# Reshaping a minibinder against a bacterial nucleotidyltransferase family protein

The target was a nucleotidyltransferase family protein from a Deltaproteobacteria bacterium.

Target sequence: MTLALDEKVAALERTFDAAEIPHAFGGAIALAYYATPRGTHDVDINLFVPASELGRVLGALAPLGVGPPGEAARRQSERDGQLRVRWDRTPLDLFFSYDALHDACRERRRRVGFAGEQITILSAEDLAIFKVLFAREKDWRDLRELLFAQGERFDRDYTTGWLERILAPSDERLARFRALFES

Starting binder: MERPIRAKVRDKDGRLRYVALFVLERSGGRPYYQAFVKVRVNGEPEIIFLLEIEFDDEDDALEKVIEKVRR

Predicted starting complex, target first:
Amino acid sequence: MTLALDEKVAALERTFDAAEIPHAFGGAIALAYYATPRGTHDVDINLFVPASELGRVLGALAPLGVGPPGEAARRQSERDGQLRVRWDRTPLDLFFSYDALHDACRERRRRVGFAGEQITILSAEDLAIFKVLFAREKDWRDLRELLFAQGERFDRDYTTGWLERILAPSDERLARFRALFES
Amino acid sequence: MERPIRAKVRDKDGRLRYVALFVLERSGGRPYYQAFVKVRVNGEPEIIFLLEIEFDDEDDALEKVIEKVRR
Repeated sequence: MTLALDEKVAALERTFDAAEIPHAFGGAIALAYYATPRGTHDVDINLFVPASELGRVLGALAPLGVGPPGEAARRQSERDGQLRVRWDRTPLDLFFSYDALHDACRERRRRVGFAGEQITILSAEDLAIFKVLFAREKDWRDLRELLFAQGERFDRDYTTGWLERILAPSDERLARFRALFES
Repeated sequence: MERPIRAKVRDKDGRLRYVALFVLERSGGRPYYQAFVKVRVNGEPEIIFLLEIEFDDEDDALEKVIEKVRR
């Protein structure tokens, strides 16, 4: 039986809650609460546990039918804390935690209405931080839309503060982020 | 491919739903439609549906979403 995409997202929320794995949806799903939606192939999930917890995470996901990662993907997760697995045709991008930033993100998570239930998403500011760090052209487009839609509600001092802690002063991503606030 | 089709649809109770419909490509496969259906509750957005619809044509995909909203 194949679940609809919203049913998969809701099931992931319930599964991680039941396993006591702190998490938040990011990417396009979180963005849809802060800006005009955009399409996405993937479900992006921040896991507020270290990559050493991979076995417990996969154990929680296995009953849903989420396939195990390939060996190359597993090796990559050990290096950079990112893991892609698949649930049917839906890629799940899992992001493990390894920095004080992730602790702050965990504390600022939001509960939002989704498909008649609730899911947990990143705050607008924490979503923005990750987009600056990833720095793909689509991330900059997302940032522009997010900042426009959030306006004065967006906490730029919080966001800039984290980016300055993480990025070298000369990092072009920091300069580009600051430029988004100049008219 | 990135311009969404947008529609405002009333459900069976007259409540307004905001539909955004996107065409997405699969690796090695046929494109498909993805639909976000949003509502505002006390000024805050909620997502009530997030759907994937097999690629047929735009009118069929939108009609399927409208049918689901009106159920």

All structures and binding outcomes here were computed, and none was measured experimentally.

## Round 1: F22Y and R26K

With the swaps F22Y and R26K, the complex was predicted to form far less readily, so the starting binder stayed the best design so far. The binder's Phe22 lay against the target loop at Pro37, Arg38 and Gly39. Tyrosine kept those contacts and added a hydrogen bond to the Pro37 backbone. Lys26, like the arginine it replaced, held a positive charge near the target's Arg89. Elsewhere, the binder's Leu50 lost touch with the target's Ile29, but these small shifts did not readily explain so large a drop.

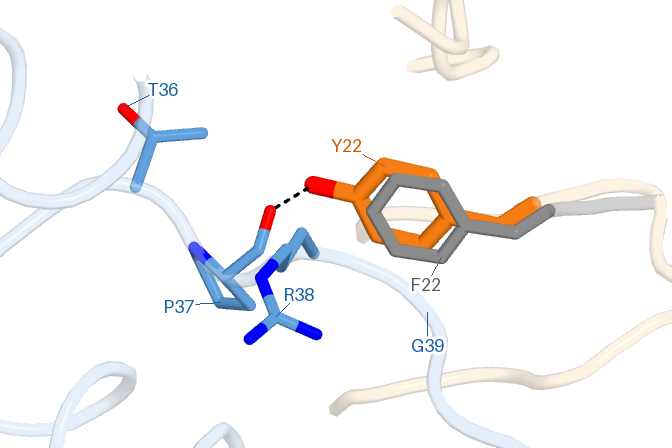
F22Y beside the target's Thr36, Pro37, Arg38 and Gly39, with the old side chain gray, the new one orange and target residues blue. Each close-up shows one of several predicted models, with close polar atoms joined by dashes; the text follows the consensus of the predictions, so the two can differ.

## Round 2: K38R and E52D

The computed verdict on K38R and E52D was improved binding, and both were carried forward. Like the lysine before it, the binder's Arg38 hydrogen-bonded to the target's Ala32 backbone and rested against Pro37. The binder's shorter Asp52 still touched the target's Leu5. Arginine offers more hydrogen-bond donors to backbone oxygens, which may have helped, but unchanged contacts left the gain unexplained.

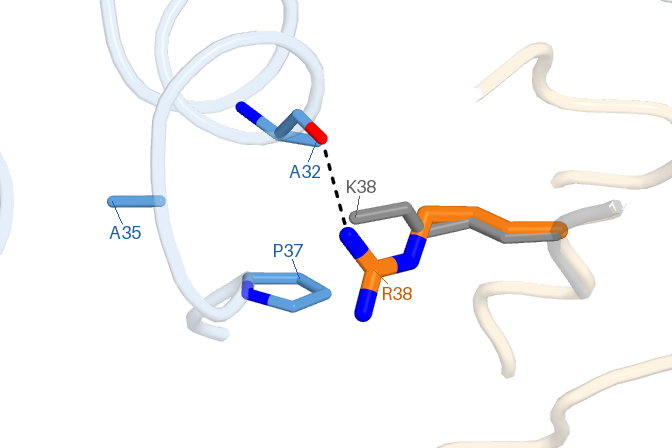
K38R with the target's Ala32, Ala35 and Pro37.

## Round 3: V39A, P45V and I48S

The modelled interaction benefited from V39A, P45V and I48S, making this the best design so far. On the binder's fourth strand, Val45 took over proline's contact with the target's Tyr33. Valine suits a strand better than proline and may have steadied it, though no swap was tested alone. Binder position 39 made no lasting contact, and position 48 only grazed the target's Asp6 and Ala115, before and after.

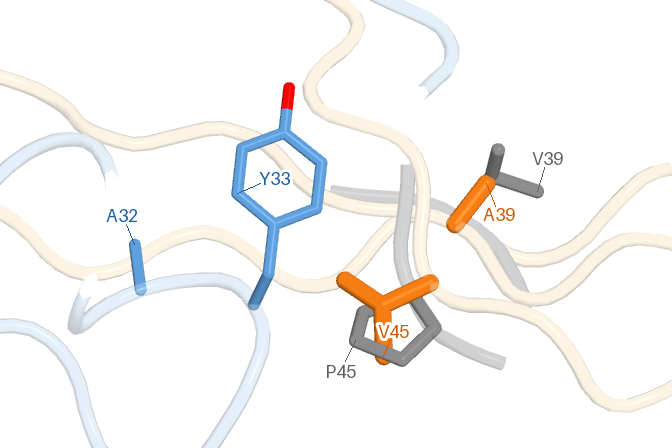
P45V and V39A with the target's Ala32 and Tyr33.

## Round 4: R26Y, F49Q and E54Q

Given R26Y, F49Q and E54Q, the complex was expected to form less readily, and the swaps were dropped. Tyr26 removed a positive binder charge near the target's Arg89, but neutral Gln54 gave up the salt bridge that the binder's Glu54 had been making with that arginine. Binder position 49 still just brushed the target's Asp6. The lost bridge may have contributed, though other variants would lose it without penalty.

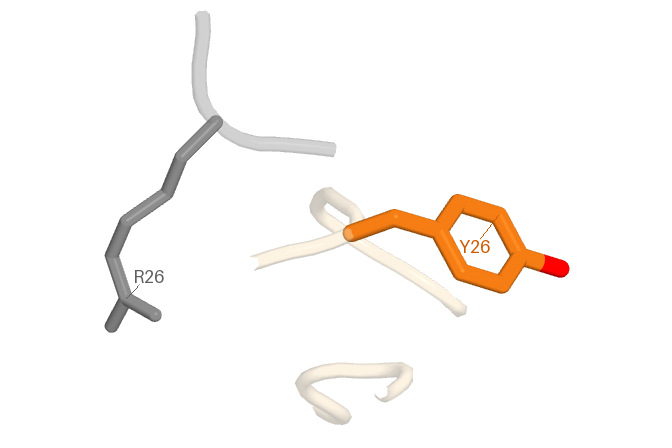
R26Y, with the old binder laid onto the new pose and no target residue near enough to draw.

## Round 5: F22Y, Y32S and D52L

For F22Y, Y32S and D52L, the predicted verdict was reduced binding, and none was kept. The binder's Tyr22 again hydrogen-bonded to the target's Pro37 backbone. Its Tyr32 had both leaned on and hydrogen-bonded to the target's His41, which serine was too short to reach. The binder's Glu25 also lost its backbone hydrogen bond to His41, and Leu52 no longer met the target's Leu5. The weakened hold on His41 was a plausible cause.

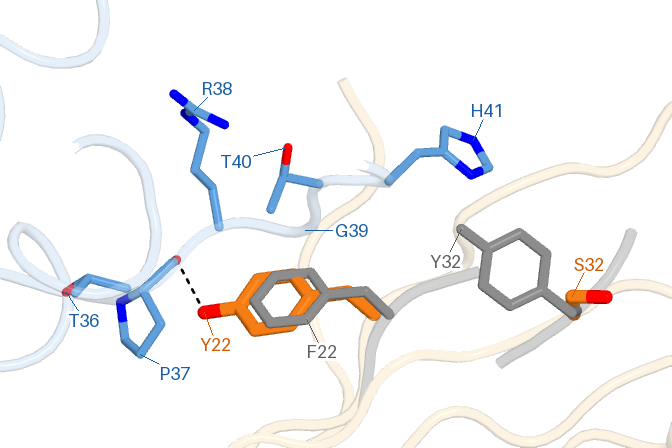
F22Y and Y32S along the target loop from Thr36 to His41.

## Round 6: Q34L and I53D

The predicted interaction was essentially unaffected by Q34L and I53D, so the best design so far stood. On the binder's third strand, Leu34 traded glutamine's hydrogen bond to the target's Thr40 backbone for nonpolar contact with that residue. Binder position 53 stayed clear of the target. The binder's Asp52 gained a hydrogen bond to the target's Leu5 backbone, its Arg26 left the target's Arg89, and its Glu25 and Tyr32 lost their hydrogen bonds to His41. Gains and losses may have cancelled.

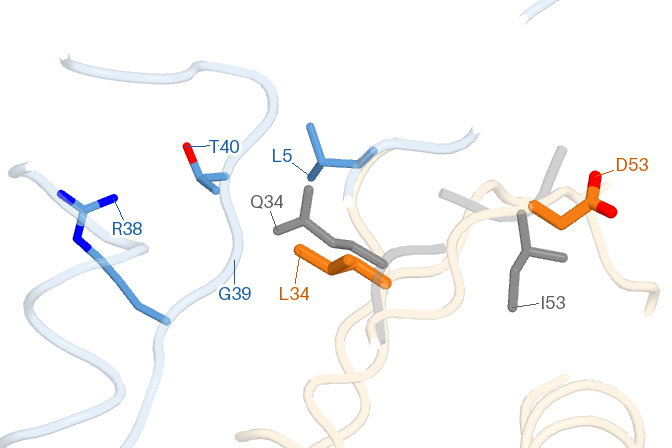
Q34L and I53D with the target's Leu5, Arg38, Gly39 and Thr40.

## Round 7: L24E and Q34L

With L24E and Q34L, the complex was computed to form less readily, and the pair was discarded. The binder's Leu24 had covered the target's Gly39, Thr40 and His41. Glutamate touched Gly39 and hydrogen-bonded to the Thr40 backbone but left His41, while the binder's Leu34 lay against Gly39 and Thr40. As in round 6, binder Asp52 gained its hydrogen bond and Glu25 lost its own. Since Q34L had been tolerated there, the likelier cause was a charge replacing leucine's nonpolar cover.

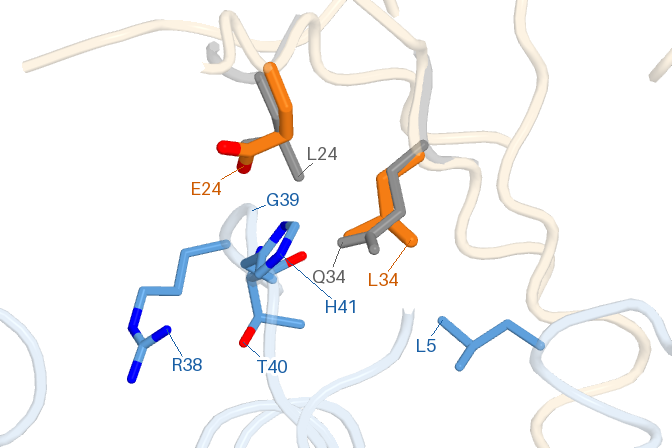
L24E and Q34L with the target's Leu5 and its loop from Arg38 to His41.

## Round 8: P4A and F49H

The modelled verdict on P4A and F49H was unchanged binding, and neither was adopted. Binder position 4, in a loop, had no persistent contact either way, and His49 skimmed the target's Asp6 as phenylalanine had. A new hydrogen bond from the binder's Arg6 to the target's Thr36 brought no evident benefit.

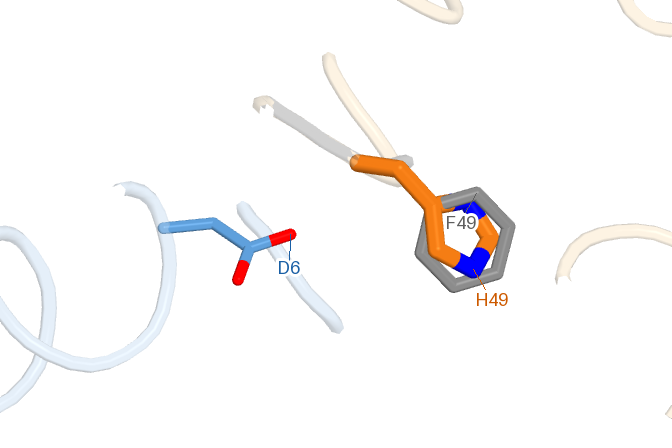
F49H near the target's Asp6.

## Round 9: D13N and F49H

The computed interaction was likewise unaffected by D13N and F49H, which were set aside. Removing the charge at binder loop position 13 altered no contacts, and His49 again stayed on the fringe of the target's Asp6. Both positions seemed too peripheral for these swaps to matter.

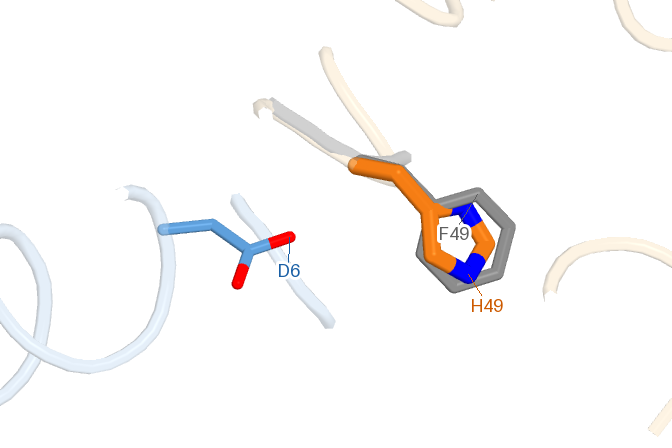
The F49H swap with the target's Asp6.

## Round 10: R6K, F36Y and E44K

After R6K, F36Y and E44K, the complex was predicted to form about as readily, and the best design so far was retained. The binder's Tyr36 kept phenylalanine's contacts with the target's Ala32 and Pro37 and also reached Arg38, hydrogen-bonding to its backbone. Reversing the charge at binder position 44 broke a salt bridge with the target's Arg110, while Lys6, like arginine, hardly met the target's Thr36. Either the bridge mattered little or the tyrosine made up for it.

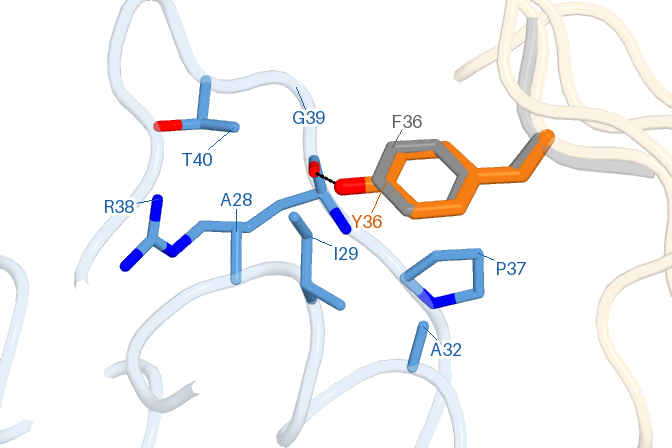
F36Y among the target's Ala28, Ile29, Ala32 and Pro37 to Thr40.

## Round 11: F22D and V45F

The predicted verdict on F22D and V45F was unchanged binding, so they went no further. The binder's Asp22 gave up the ring's contacts with the target's Pro37 and Arg38 but stayed against Gly39 and hydrogen-bonded to its backbone. Binder Phe45 met the target's Tyr33 as valine had. Meanwhile, the binder's Pro4 and Ala20 settled against the target's Thr36 and Pro37, respectively. A ring at position 22 was apparently dispensable in this combination.

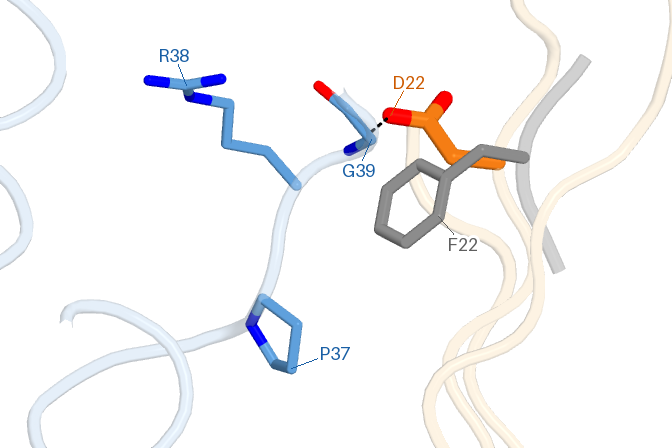
F22D with the target's Pro37, Arg38 and Gly39.

## Round 12: L24G and R38K

The modelled interaction suffered severely under L24G and R38K, and both were rejected. Lacking a side chain, the binder's Gly24 abandoned the target's Gly39, Thr40 and His41, and binder Tyr32 lost its hydrogen bond to His41. The binder's Arg38 had by now been hydrogen-bonding to the target backbone at both Ala32 and Ala35. Lysine preserved those bonds and the Pro37 contact, losing only the packing against Ala32. Removing leucine probably cost more, although glycine can also loosen a strand and R38K undid an earlier swap.

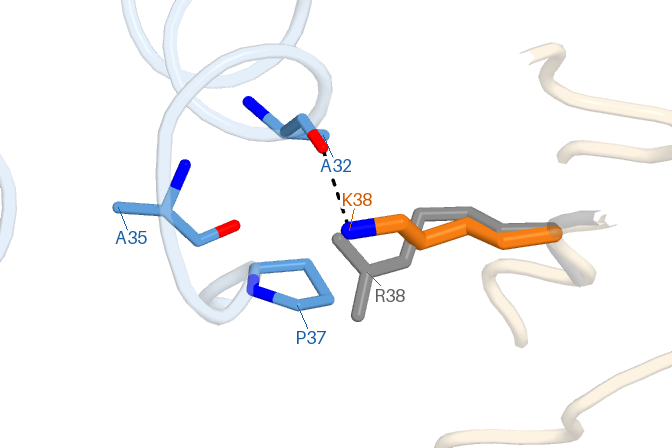
R38K with the target's Ala32, Ala35 and Pro37.

## Round 13: A7E and L51I

With A7E and L51I, the complex was expected to form about as readily, and neither was retained. Binder position 7 stayed out of contact, and Ile51, like leucine, only grazed the target's Ala4 and Asp6. The binder's Arg6 gained a hydrogen bond to the target's Thr36. Its Leu50 stopped packing against the target's Asp6, its Asp52 left Leu5, and its Glu54 lost the bridge to Arg89, suggesting that these contacts were not essential.

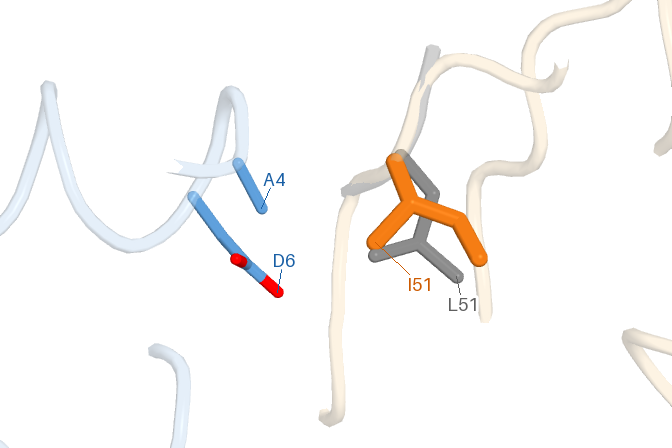
L51I near the target's Ala4 and Asp6.

## Round 14: M1L, R6K and L24R

The computed verdict on M1L, R6K and L24R was reduced binding, leaving the best design so far in place. Binder position 1 made no contact, and Lys6 lost only a glancing touch with the target's Thr36. The binder's Arg24 still lay along the target's Gly39 and Thr40 but missed His41. With R6K tolerated in round 10, suspicion fell on L24R, which, like the glutamate and glycine swaps, gave up leucine's contact with His41.

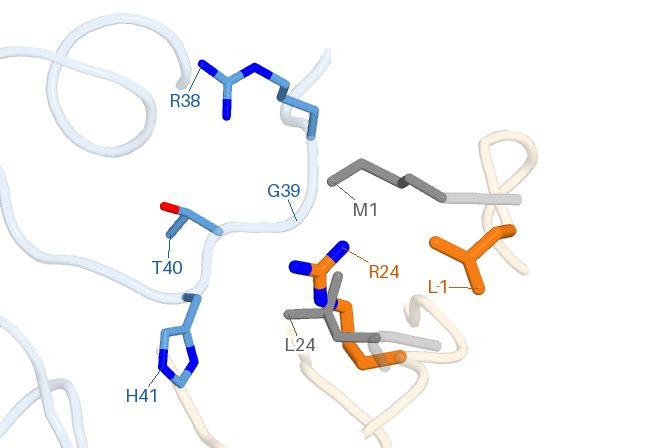
L24R and M1L with the target's Arg38, Gly39, Thr40 and His41.

## Round 15: F22V, F49E and F55Y

The predicted interaction suffered with F22V, F49E and F55Y, and they were dropped. The binder's smaller Val22 kept the target's Arg38 and Gly39 but lost Pro37, and unlike aspartate it offered no hydrogen bond in return. Binder Glu49 placed a negative charge at the fringe of the target's Asp6, and position 55 stayed out of contact. The binder's Pro4 and Arg6 picked up the target's Thr36, and its Ala20 picked up Pro37, while its Arg26 and Glu54 left Arg89 and its Asp52 left Leu5. No single cause stood out.

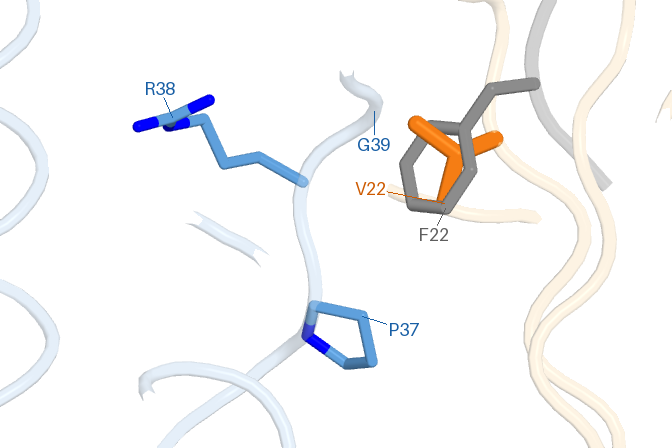
F22V with the target's Pro37, Arg38 and Gly39.

## Round 16: M1H and L50K

Given M1H and L50K, the complex was predicted to form far less readily, and the variant was discarded. Binder position 1 again made no contact. The binder's Leu50 had nestled among the target's Leu5, Asp6, Ile29 and Phe114, with its backbone hydrogen-bonded to Asp6. Lysine still touched Leu5 and Ile29 but lost its packing against Asp6 and Phe114, along with the backbone-to-backbone bond to Asp6. Binder Asp52 also slipped off Leu5. Putting a charge into this largely hydrophobic patch was the probable cause.

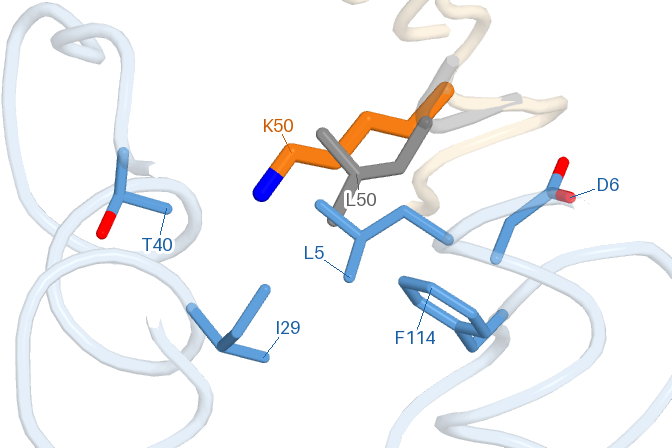
L50K among the target's Leu5, Asp6, Ile29, Thr40 and Phe114.

## Round 17: R6L, F36Y and D52F

The modelled verdict on R6L, F36Y and D52F was reduced binding, and none was carried forward. The binder's Tyr36 repeated its extra contacts with the target's Arg38, and Phe52 touched the target's Leu5 as aspartate had. Binder Leu6 lost a faint contact with the target's Thr36, and Glu25 lost its backbone hydrogen bond to His41. F36Y had been tolerated earlier, pointing tentatively to the new hydrophobic residues, though their contacts explained little.

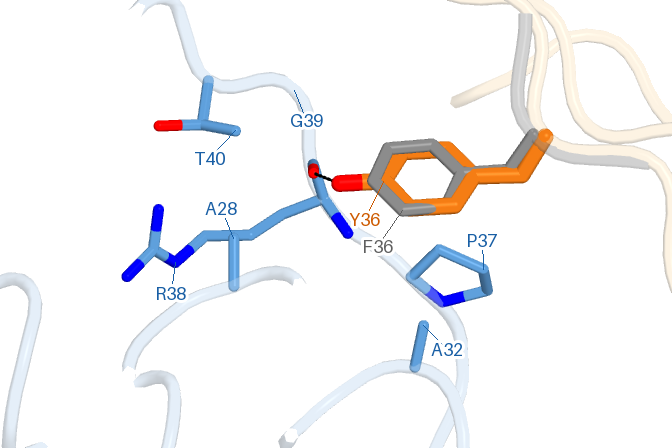
F36Y with the target's Ala28, Ala32 and Pro37 to Thr40.

## Round 18: F22W, F36K and L50H

The computed interaction suffered greatly with F22W, F36K and L50H, which were rejected. The variant could not be placed reliably on the target, so its contacts were unknown. The swaps enlarged the binder's ring beside the target's Pro37 to Gly39, replaced the ring against Ala32 and Pro37 with a charge, and put a polar residue where leucine had met Leu5, Ile29 and Phe114. Disturbing these sites together may have left too little to hold the binder.

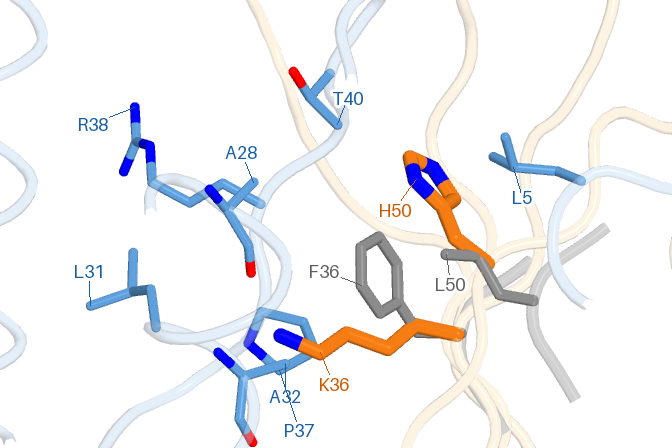
L50H and F36K, laid onto the earlier design's pose, with the target's Leu5, Ala28, Leu31, Ala32, Pro37, Arg38 and Thr40.

## The final design

The best design overall came from round 3. It carried K38R, V39A, P45V, I48S and E52D, had a confidently modelled interface, and was predicted to bind better than the starting binder.

Final binder: MERPIRAKVRDKDGRLRYVALFVLERSGGRPYYQAFVRARVNGEVEISFLLDIEFDDEDDALEKVIEKVRR

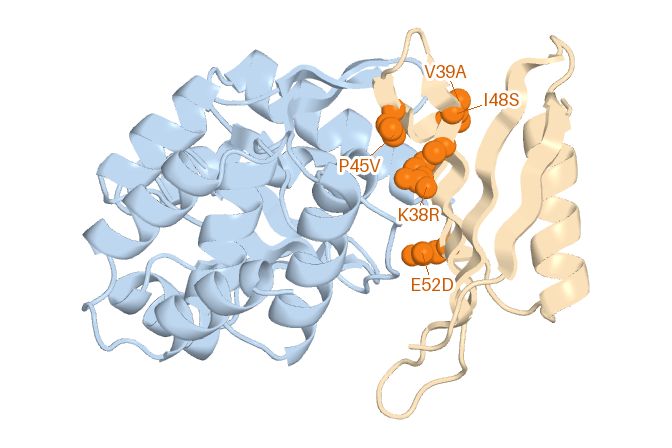
The whole final complex, with the target pale blue, the binder pale orange and side chains that differ from the start as orange spheres.

## What this target wants

The predictions favor two nonpolar anchors on the binder: Leu50 against the target's Leu5, Ile29 and Phe114, and Leu24 across Gly39 to His41. Every variant replacing either fared worse, although always alongside other swaps.

Around the target's stretch from Ala32 to His41, they favor binder Tyr32 beside His41, an aromatic ring at position 36 and Arg38 bonding to the backbone. Position 34 tolerated leucine in one combination. Phenylalanine is the safest choice at 22, where aspartate was tolerated but variants with tyrosine, valine or tryptophan fell back.

Along the binder's fourth strand, the models favor a hydrophobic residue at 45 against the target's Tyr33, and a small acidic one at 52. Binder Ile47, never varied, lay against Tyr33 and Phe114 and paired its backbone with the target's Gly113 and Ala115. The salt bridges from binder Glu44 and Glu54 appeared less important.

The predictions argue against charge or glycine at binder position 24, charged or polar residues at 50 and, more tentatively, bulky hydrophobic residues at 52. They also argue against giving up nonpolar contact at the anchors for the sake of an extra hydrogen bond.